# Designing a nanobody against a TIGR02301 family protein

The target was a TIGR02301 family protein from Devosiaceae.

Target sequence: MMARLWKSLALAAMLAGLCAPAQAIDPLYQRQLERLAEIMGSLYFLQPLCTGPGEDWRAQMEELLTLDQPDDDRRQRLAGAFNQGYTAYARFHRACTPTAREALRRLLAEAEKTAREIHTRYAE

Starting nanobody, numbered sequentially along the chain: QVQLQESGGGLVQAGGSLRLSCATSTHTISRYVMAWFRQAPGKEREFVAVLSADLGRTDYANSVKNRFTISRDNAKNTVYLQMNSLKPEDTAVYYCAAAPGFFGITNRSDFDNWGQGTQVTVSS

In silico complex, binder last:
């Protein structure tokens, strides 16, 4: 699951060099990238809490930023989204409750869906 | 929520050096993005330097690159700004700022914890 997510992210990020003005207009996929970044931040908290060591979602976010090469404004929004996703769960969750486990499952599925949408939208 | 206290400001001649400190109320400083901003008379508060929570990643305003260094001491819960080769244009009140999260952000509006500031005056 995580390997497919990574491959989809890398492929979508390769298309980030489309000839859109980076200074004035967001790429069409910017909202999906921000949501994906937010999910990755949440997974960075929840996955170790519930399943122990797994995917390094901080490292995955770093690679996303390296491959997408966003301008300063886009980078700030992506970084902020990751930080918000992490904080949303870290503030209130101290243990892997049934609610936290369900959130983990839902967020993993949404991350895969979002990565596939980015890939489909901008790989073809 | 995090209390921040700046110190180390003062009067210094152009070409000189100064080190600012920001004491924090938390011993989990590694979970915060830490930054320095500055405000010159009649200007808006502007970004100077940021230190992300992960592995010491830093970013700097172009005007201070290669002259200023942000760092932290986790044992002392303190963030530093080493300022070298100071210019009269560096004269400002310097503010320490913090936001929860791991990836560096530079927009003033994304920081919700601020110190009271310390004056730096650079004479020619």
């Amino acid at each position: 699951m995580m390997a497919r997510l990574w491959k989809s992210l890398a492929l979508a990020a390769m298309l980030a060099g489309l000839c859109a003005p980076a200074q004035a207009i967001d790429p069409l996929y910017q909202r999906q990238l921000e949501r994906l970044a937010e999910i990755m931040g949440s997974l960075y908290f929840l996955q170790p809490l519930c399943t122990g060591p797994g995917e390094d979602w901080r490292a995955q976010m770093e690679e996303l930023l390296t491959l997408d090469q966003p301008d300063d404004d886009r980078r700030q929004r992506l970084a902020g989204a990751f930080n918000q996703g992490y904080t949303a769960y870290a503030r209130f969750h101290r243990a892997c409750t049934p609610t936290a486990r369900e959130a983990l499952r839902r967020l993993l599925a949404e991350a895969e869906k979002t990565a596939r949408e980015i890939h489909t939208r901008y790989a073809e | 929520q995090v209390q921040l206290q700046e110190s180390g400001g003062g009067l210094v001649q152009a070409g000189g050096s100064l080190r600012l400190s920001c004491a924090t109320s938390t011993h989990t400083i590694s979970r915060y993005v830490m930054a320095w901003f500055r405000q010159a008379p009649g200007k808006e508060r502007e970004f100077v330097a940021v230190l992300s929570a992960d592995l010491g990643r830093t970013d700097y305003a172009n005007s201070v690159k290669n002259r200023f260094t942000i760092s932290r001491d986790n044992a002392k819960n303190t963030v530093y700004l080493q300022m070298n080769s100071l210019k009269p244009e560096d004269t400002a009140v310097y503010y320490c700022a913090a936001a929860p999260g791991f990836f560096g952000i530079t927009n003033r509006s994304d920081f919700d914890n601020w110190g009271q500031g310390t004056q730096v005056t650079v004479s020619s």

All structures and binding effects described here were computed, and none was measured.

## CDR2 and the middle of CDR3

Trial 1 made Leu55Val/Phe102Val in the starting binder, which had no reliable pose from which to read contacts. The pair outperformed it in silico by a wide margin and was kept. Val55 in CDR2 rested against target Arg58. Val102 in CDR3 nestled among target Tyr44, Arg58, Phe82 and Tyr86, its backbone hydrogen-bonding to target Asn83. A compact hydrophobe probably suited this aromatic patch, though neither substitution was tested alone.

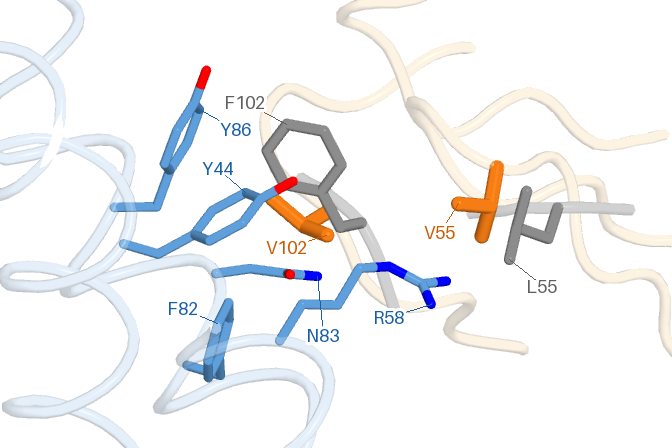
Phe102Val and Leu55Val, old side chains gray and new ones orange, with target Tyr44, Arg58, Phe82 and Tyr86 in blue. Throughout, dashed lines are the polar contacts of just the one model drawn; the discussion ignores those that don't recur across predictions.

Trial 2 introduced Ser52Arg/Pro100Gly/Val102Leu/Ile105Pro. Besides Val102 in its patch, this replaced a serine hydrogen-bonded to target Arg58, a proline against target Thr87 and an isoleucine against target Ala79. Predicted affinity fell steeply. No dependable pose remained, perhaps because of repulsion between arginines or a reshaped CDR3 backbone.

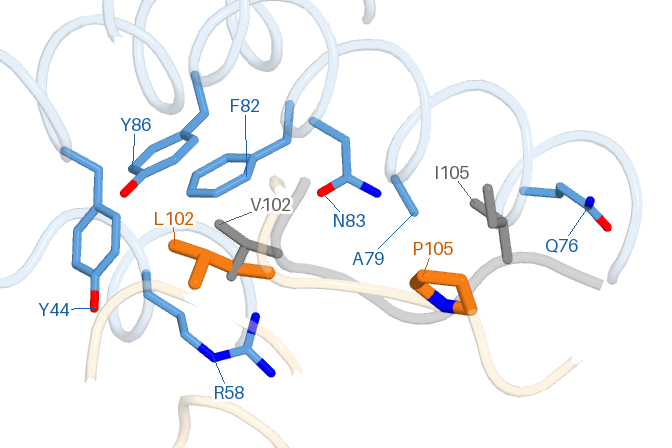
Val102Leu and Ile105Pro with target Tyr44, Arg58, Ala79 and Phe82.

Trial 3 tested Val102Leu alone, lengthening the side chain in the aromatic patch. It was inferior by the score. Leucine touched target Phe82, Asn83 and Tyr86 but lost target Tyr44, Arg58 and the backbone hydrogen bond. Binder Thr106 also stopped packing against target Gln76, suggesting that the extra length shifted the loop.

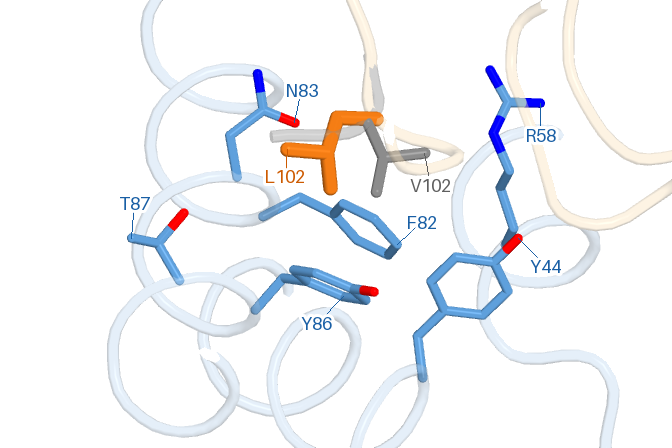
Val102Leu among target Tyr44, Arg58, Phe82, Asn83 and Tyr86.

Trial 4 made Val55Gln/Phe103Glu. Val55 had touched target Arg58, while Phe103 lay among target Arg58, Met61, Glu62, Ala79 and Phe82, its backbone bonded to target Asn83. The pair was computed to be highly unfavorable and could not be placed reliably. Burying a carboxylate in a partly hydrophobic pocket beside target Glu62 was probably costly.

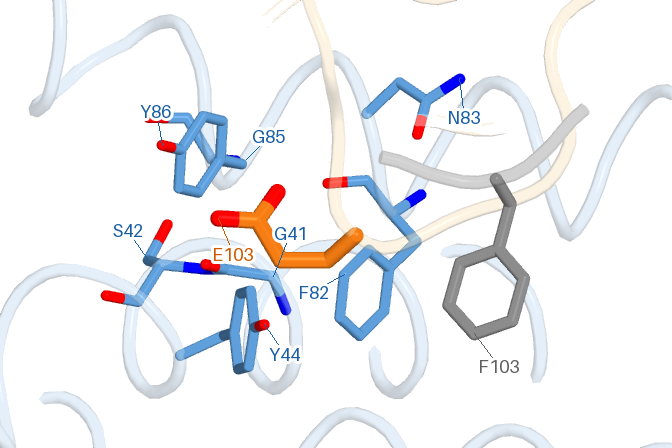
Phe103Glu laid onto the earlier pose, with target Tyr44, Phe82, Asn83 and Tyr86.

In trial 5, Pro100Thr/Val102Arg replaced the binder residues against target Thr87 and the aromatic patch. The variant badly underperformed in silico, leaving no credible pose. A long cation may have fitted poorly next to target Arg58, although the threonine could have contributed.

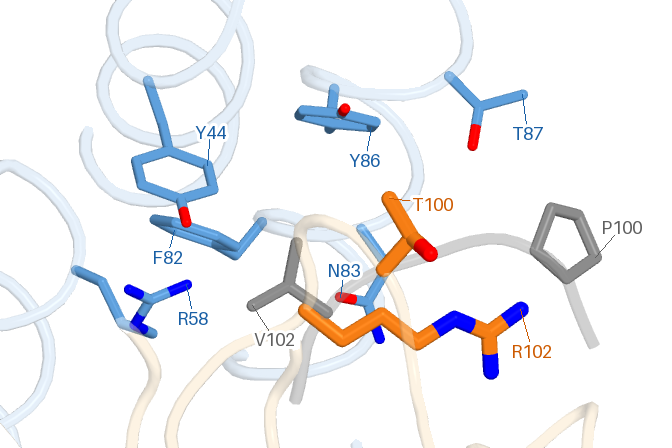
Val102Arg and Pro100Thr with target Arg58, Tyr86 and Thr87.

Trial 6, Phe103Val, removed the ring that lay against target Met61 and Phe82. Predicted affinity dropped sharply, and the binder had no settled position. Hydrophobic character alone seemed insufficient, since valine was probably too short to fill the pocket.

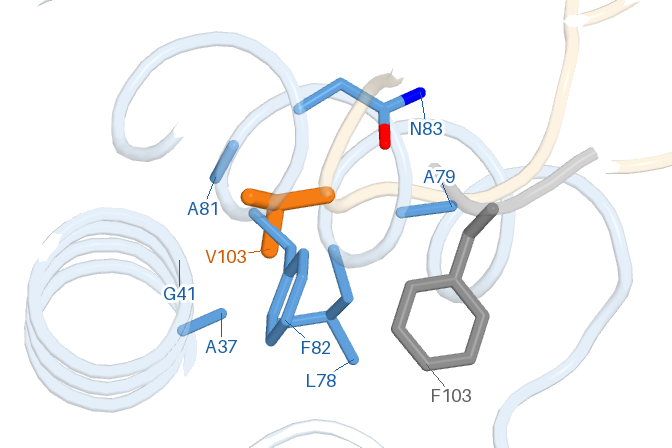
Phe103Val laid onto the earlier pose, with target Ala79, Phe82 and Asn83.

Trial 7 used Val55Ile/Phe103Ser, altering the CDR2 contact with target Arg58 and the same ring. It was far inferior by the score and gave no trustworthy pose. Given trial 6, losing the ring was a likelier cause than the added carbon at binder position 55.

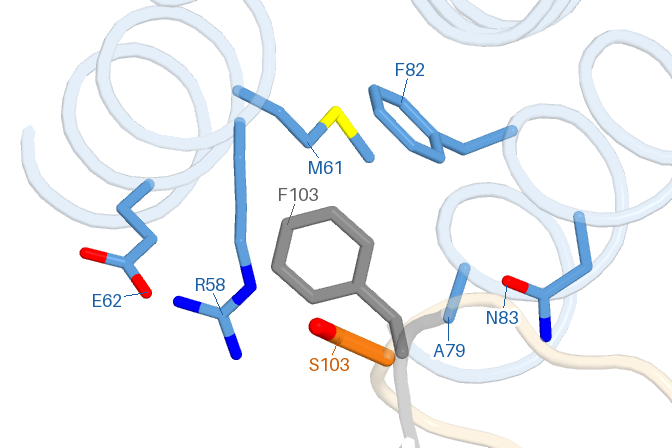
Phe103Ser laid onto the earlier pose, with target Met61, Glu62 and Phe82.

## The target helix from Gln76 to Tyr86

Trial 8 made Ile105His/Asn107Gln, where isoleucine had leaned on target Ala79 and asparagine had grazed target Gln76. The pair was predicted to destabilize the complex greatly. His105 only skimmed target Gln76, Ala79, Gly80 and Asn83, and Gln107 made no lasting contact. Binder Ser52 and Asp54 lost their hydrogen bonds to target Arg58 and Tyr44. A polar ring may have sat poorly on the alanine's methyl group.

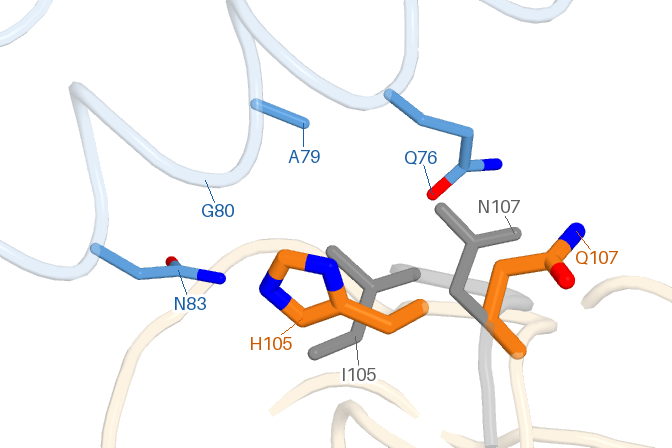
Ile105His and Asn107Gln with target Gln76, Ala79, Gly80 and Asn83.

Trial 9 combined Val55Trp/Val102Ser/Gly104Tyr/Thr106Arg. Both valines had touched target Arg58, Gly104 had brushed target Gln76 and Ala79, and Thr106 had packed against and hydrogen-bonded to that glutamine. The set was computed to be very unfavorable. Without a reliable pose, crowding and lost hydrophobic packing were only plausible explanations.

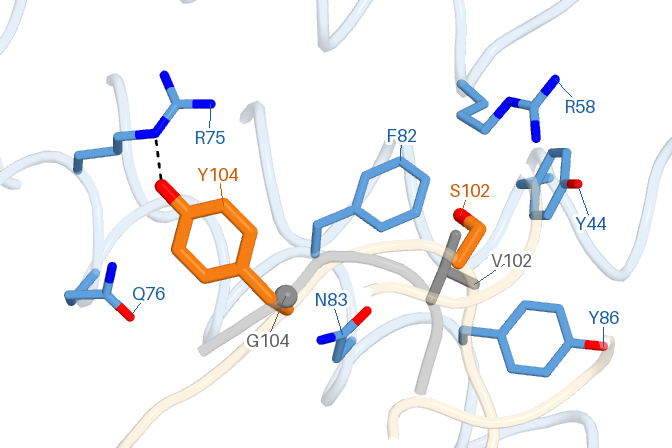
Val102Ser and Gly104Tyr with target Tyr44, Gln76, Phe82 and Tyr86.

Trial 10 introduced Ser52Asp/Asp54Asn/Gly101Ala/Gly104Leu. Ser52 and Asp54 had bonded to target Arg58 and Tyr44. Gly101 had lightly touched target Asn83, Tyr86 and Thr87, and Gly104 target Gln76 and Ala79. Predicted affinity plunged, and no convincing pose emerged. Leucine may have been too bulky so near the helix, but the individual effects could not be separated.

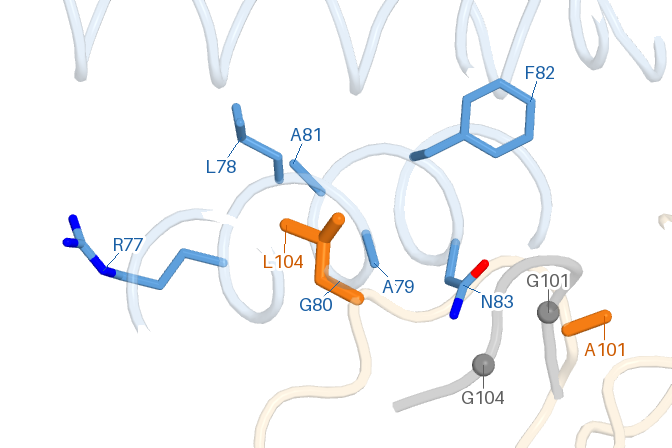
Gly104Leu and Gly101Ala laid onto the earlier pose, with target Ala79, Gly80 and Asn83.

Trial 11 returned to the aromatic patch with Val102Met, which was much inferior by the score. Methionine kept target Tyr44, Tyr86 and the backbone bond to target Asn83, adding another to target Arg58. However, it lost target Phe82, and binder Thr106 no longer packed against target Gln76. Shape apparently mattered more than the extra bond.

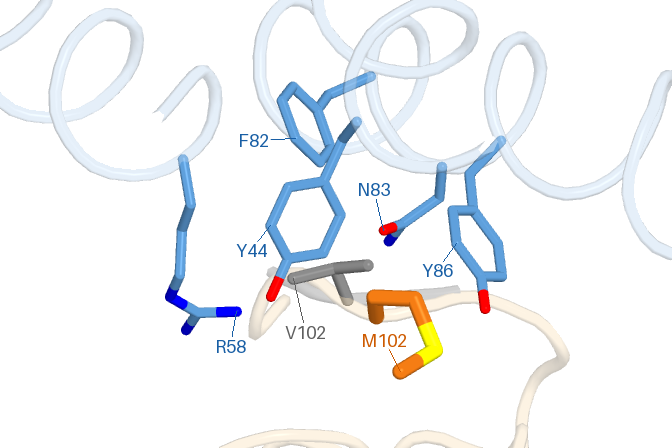
Val102Met among target Tyr44, Arg58, Phe82, Asn83 and Tyr86.

Trial 12, Ile105Val, shortened the side chain against target Ala79. Predicted affinity rose, making this the best design so far. Valine kept that contact, while binder Ser52 lost its hydrogen bond to target Arg58. The contacts did not explain the gain.

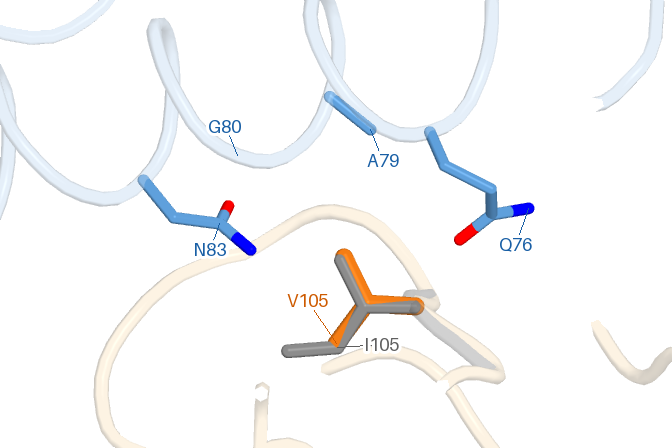
Ile105Val with target Gln76, Ala79, Gly80 and Asn83.

Trial 13 added Arg57Lys/Val102Phe to that design. Val102 had occupied the aromatic patch, and binder Arg57 had formed a salt bridge with target Glu62 while lying near the like-charged target Arg58. The variant underperformed heavily in silico. Lys57 had no stable contact, Phe102 missed target Phe82, and binder Asp54 lost its bond to target Tyr44. The broken salt bridge, the larger side chain or both could have been responsible.

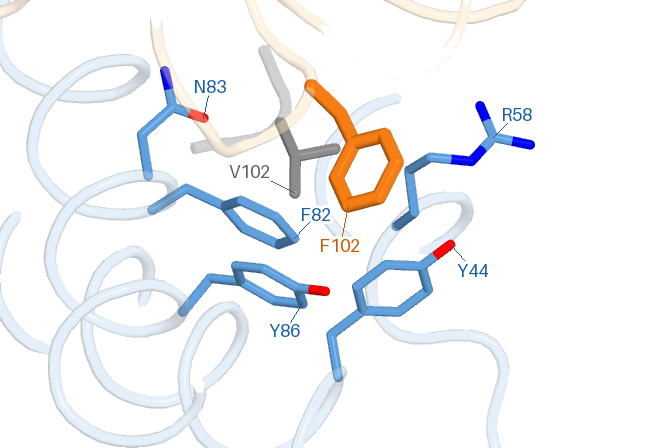
Val102Phe among target Tyr44, Arg58, Phe82, Asn83 and Tyr86.

Trial 14 made Thr106Ile, where threonine had engaged target Gln76 through packing and both backbone and side-chain hydrogen bonds. The substitution was computed to be unfavorable. Isoleucine preserved the packing and backbone bond, pointing to the missing hydroxyl as the likely cost.

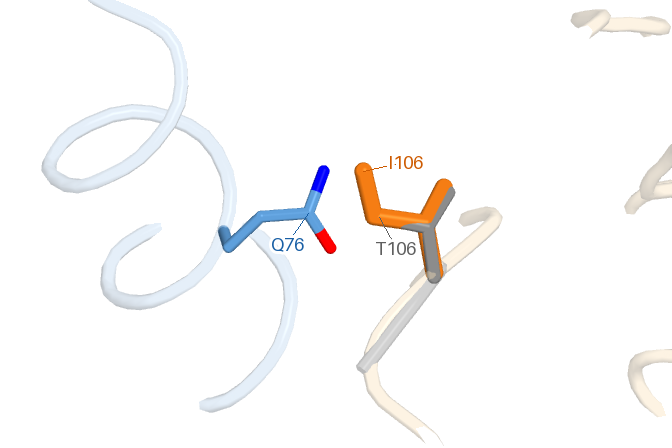
Thr106Ile beside target Gln76.

## The target surface from Asn83 to Arg91

Trial 15 made Val33Tyr/Phe103Leu. Val33 in CDR1 had just reached target Asn83, and Phe103 had filled the pocket by target Met61. The pair was predicted to destabilize the complex severely, and its pose was uncertain. Leucine may have been a poor replacement for a flat ring, though the tyrosine could also have interfered.

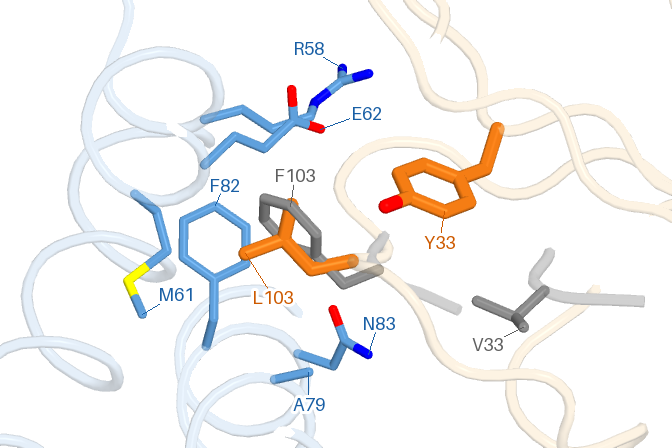
Phe103Leu and Val33Tyr with target Met61, Phe82 and Asn83.

Trial 16 combined Ala99Leu/Pro100Leu/Gly104Ala/Asp110Glu. Ala99 had made no persistent contact, and Pro100 had rested on target Thr87. Gly104 had grazed target Arg75, Gln76 and Ala79, and Asp110 target Gln76. The variant was superior by the score and was carried forward. Leu99 now met target Asn83, while Leu100 reached target Tyr86 and Ala90 and bonded through its backbone to target Thr87. Ala104 and Glu110 only brushed target Ala79 and Gly80, respectively, and binder Asp112 gained a salt bridge with target Arg91. Broader coverage of the helix probably helped, but no single substitution could be credited.

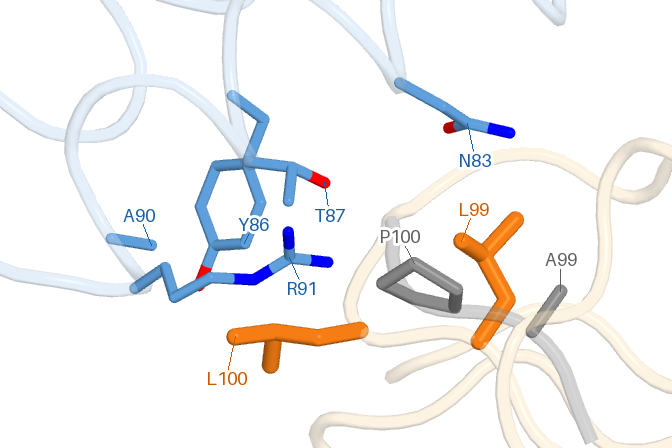
Pro100Leu and Ala99Leu with target Asn83, Tyr86, Thr87, Ala90 and Arg91.

Trial 17, Leu99Ile/Leu100Ile, changed the branching of the leucines against target Asn83, Tyr86 and Ala90. Predicted affinity fell relative to the best design so far. Ile99 had no steady partner, and Ile100 lost target Ala90 while keeping its other contacts. Branching nearer the backbone seemed to reduce their reach.

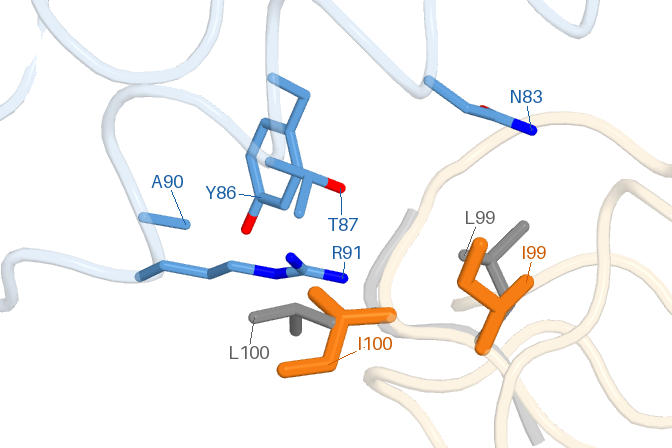
Leu100Ile and Leu99Ile with target Asn83, Tyr86, Thr87 and Ala90.

## The whole interface

The overall best design came from trial 16 and far outperformed the start in silico, with a confidently modelled interface. It carried Leu55Val/Ala99Leu/Pro100Leu/Phe102Val/Gly104Ala/Ile105Val/Asp110Glu.

Final sequence: QVQLQESGGGLVQAGGSLRLSCATSTHTISRYVMAWFRQAPGKEREFVAVLSADVGRTDYANSVKNRFTISRDNAKNTVYLQMNSLKPEDTAVYYCAALLGVFAVTNRSEFDNWGQGTQVTVSS

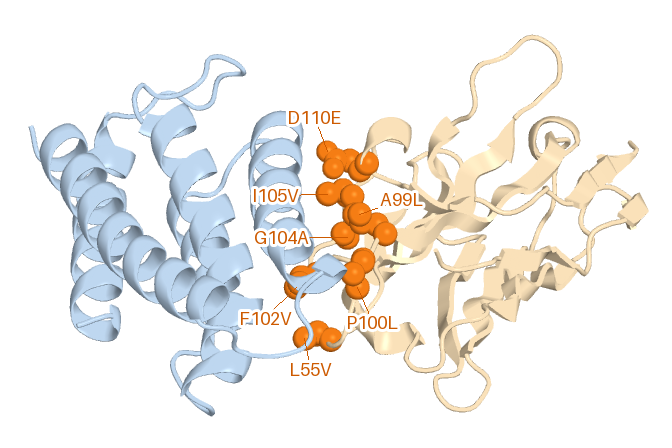
The final complex, target pale blue and binder pale orange, with side chains that differ from the start as orange spheres.

The predictions favored a hydrophobic CDR3 centered on a compact Val102 in the target's aromatic patch and an aromatic Phe103 beside target Met61, both backbones bonded to target Asn83. Around them, they preferred leucines over isoleucines at binder positions 99 and 100, tested as a pair, a small aliphatic Val105 against target Ala79, and the Thr106 hydroxyl for target Gln76. Binder Val55 against target Arg58 completed the modelled interface, along with salt bridges from binder Arg57 to target Glu62 and binder Asp112 to target Arg91.

Single substitutions in the binder argued against enlarging position 102, shrinking 103 or removing the hydroxyl at 106. The predictions also disfavored charge at 102 or 103, bulk at 104, and histidine or proline at 105, though that evidence came only from combined substitutions.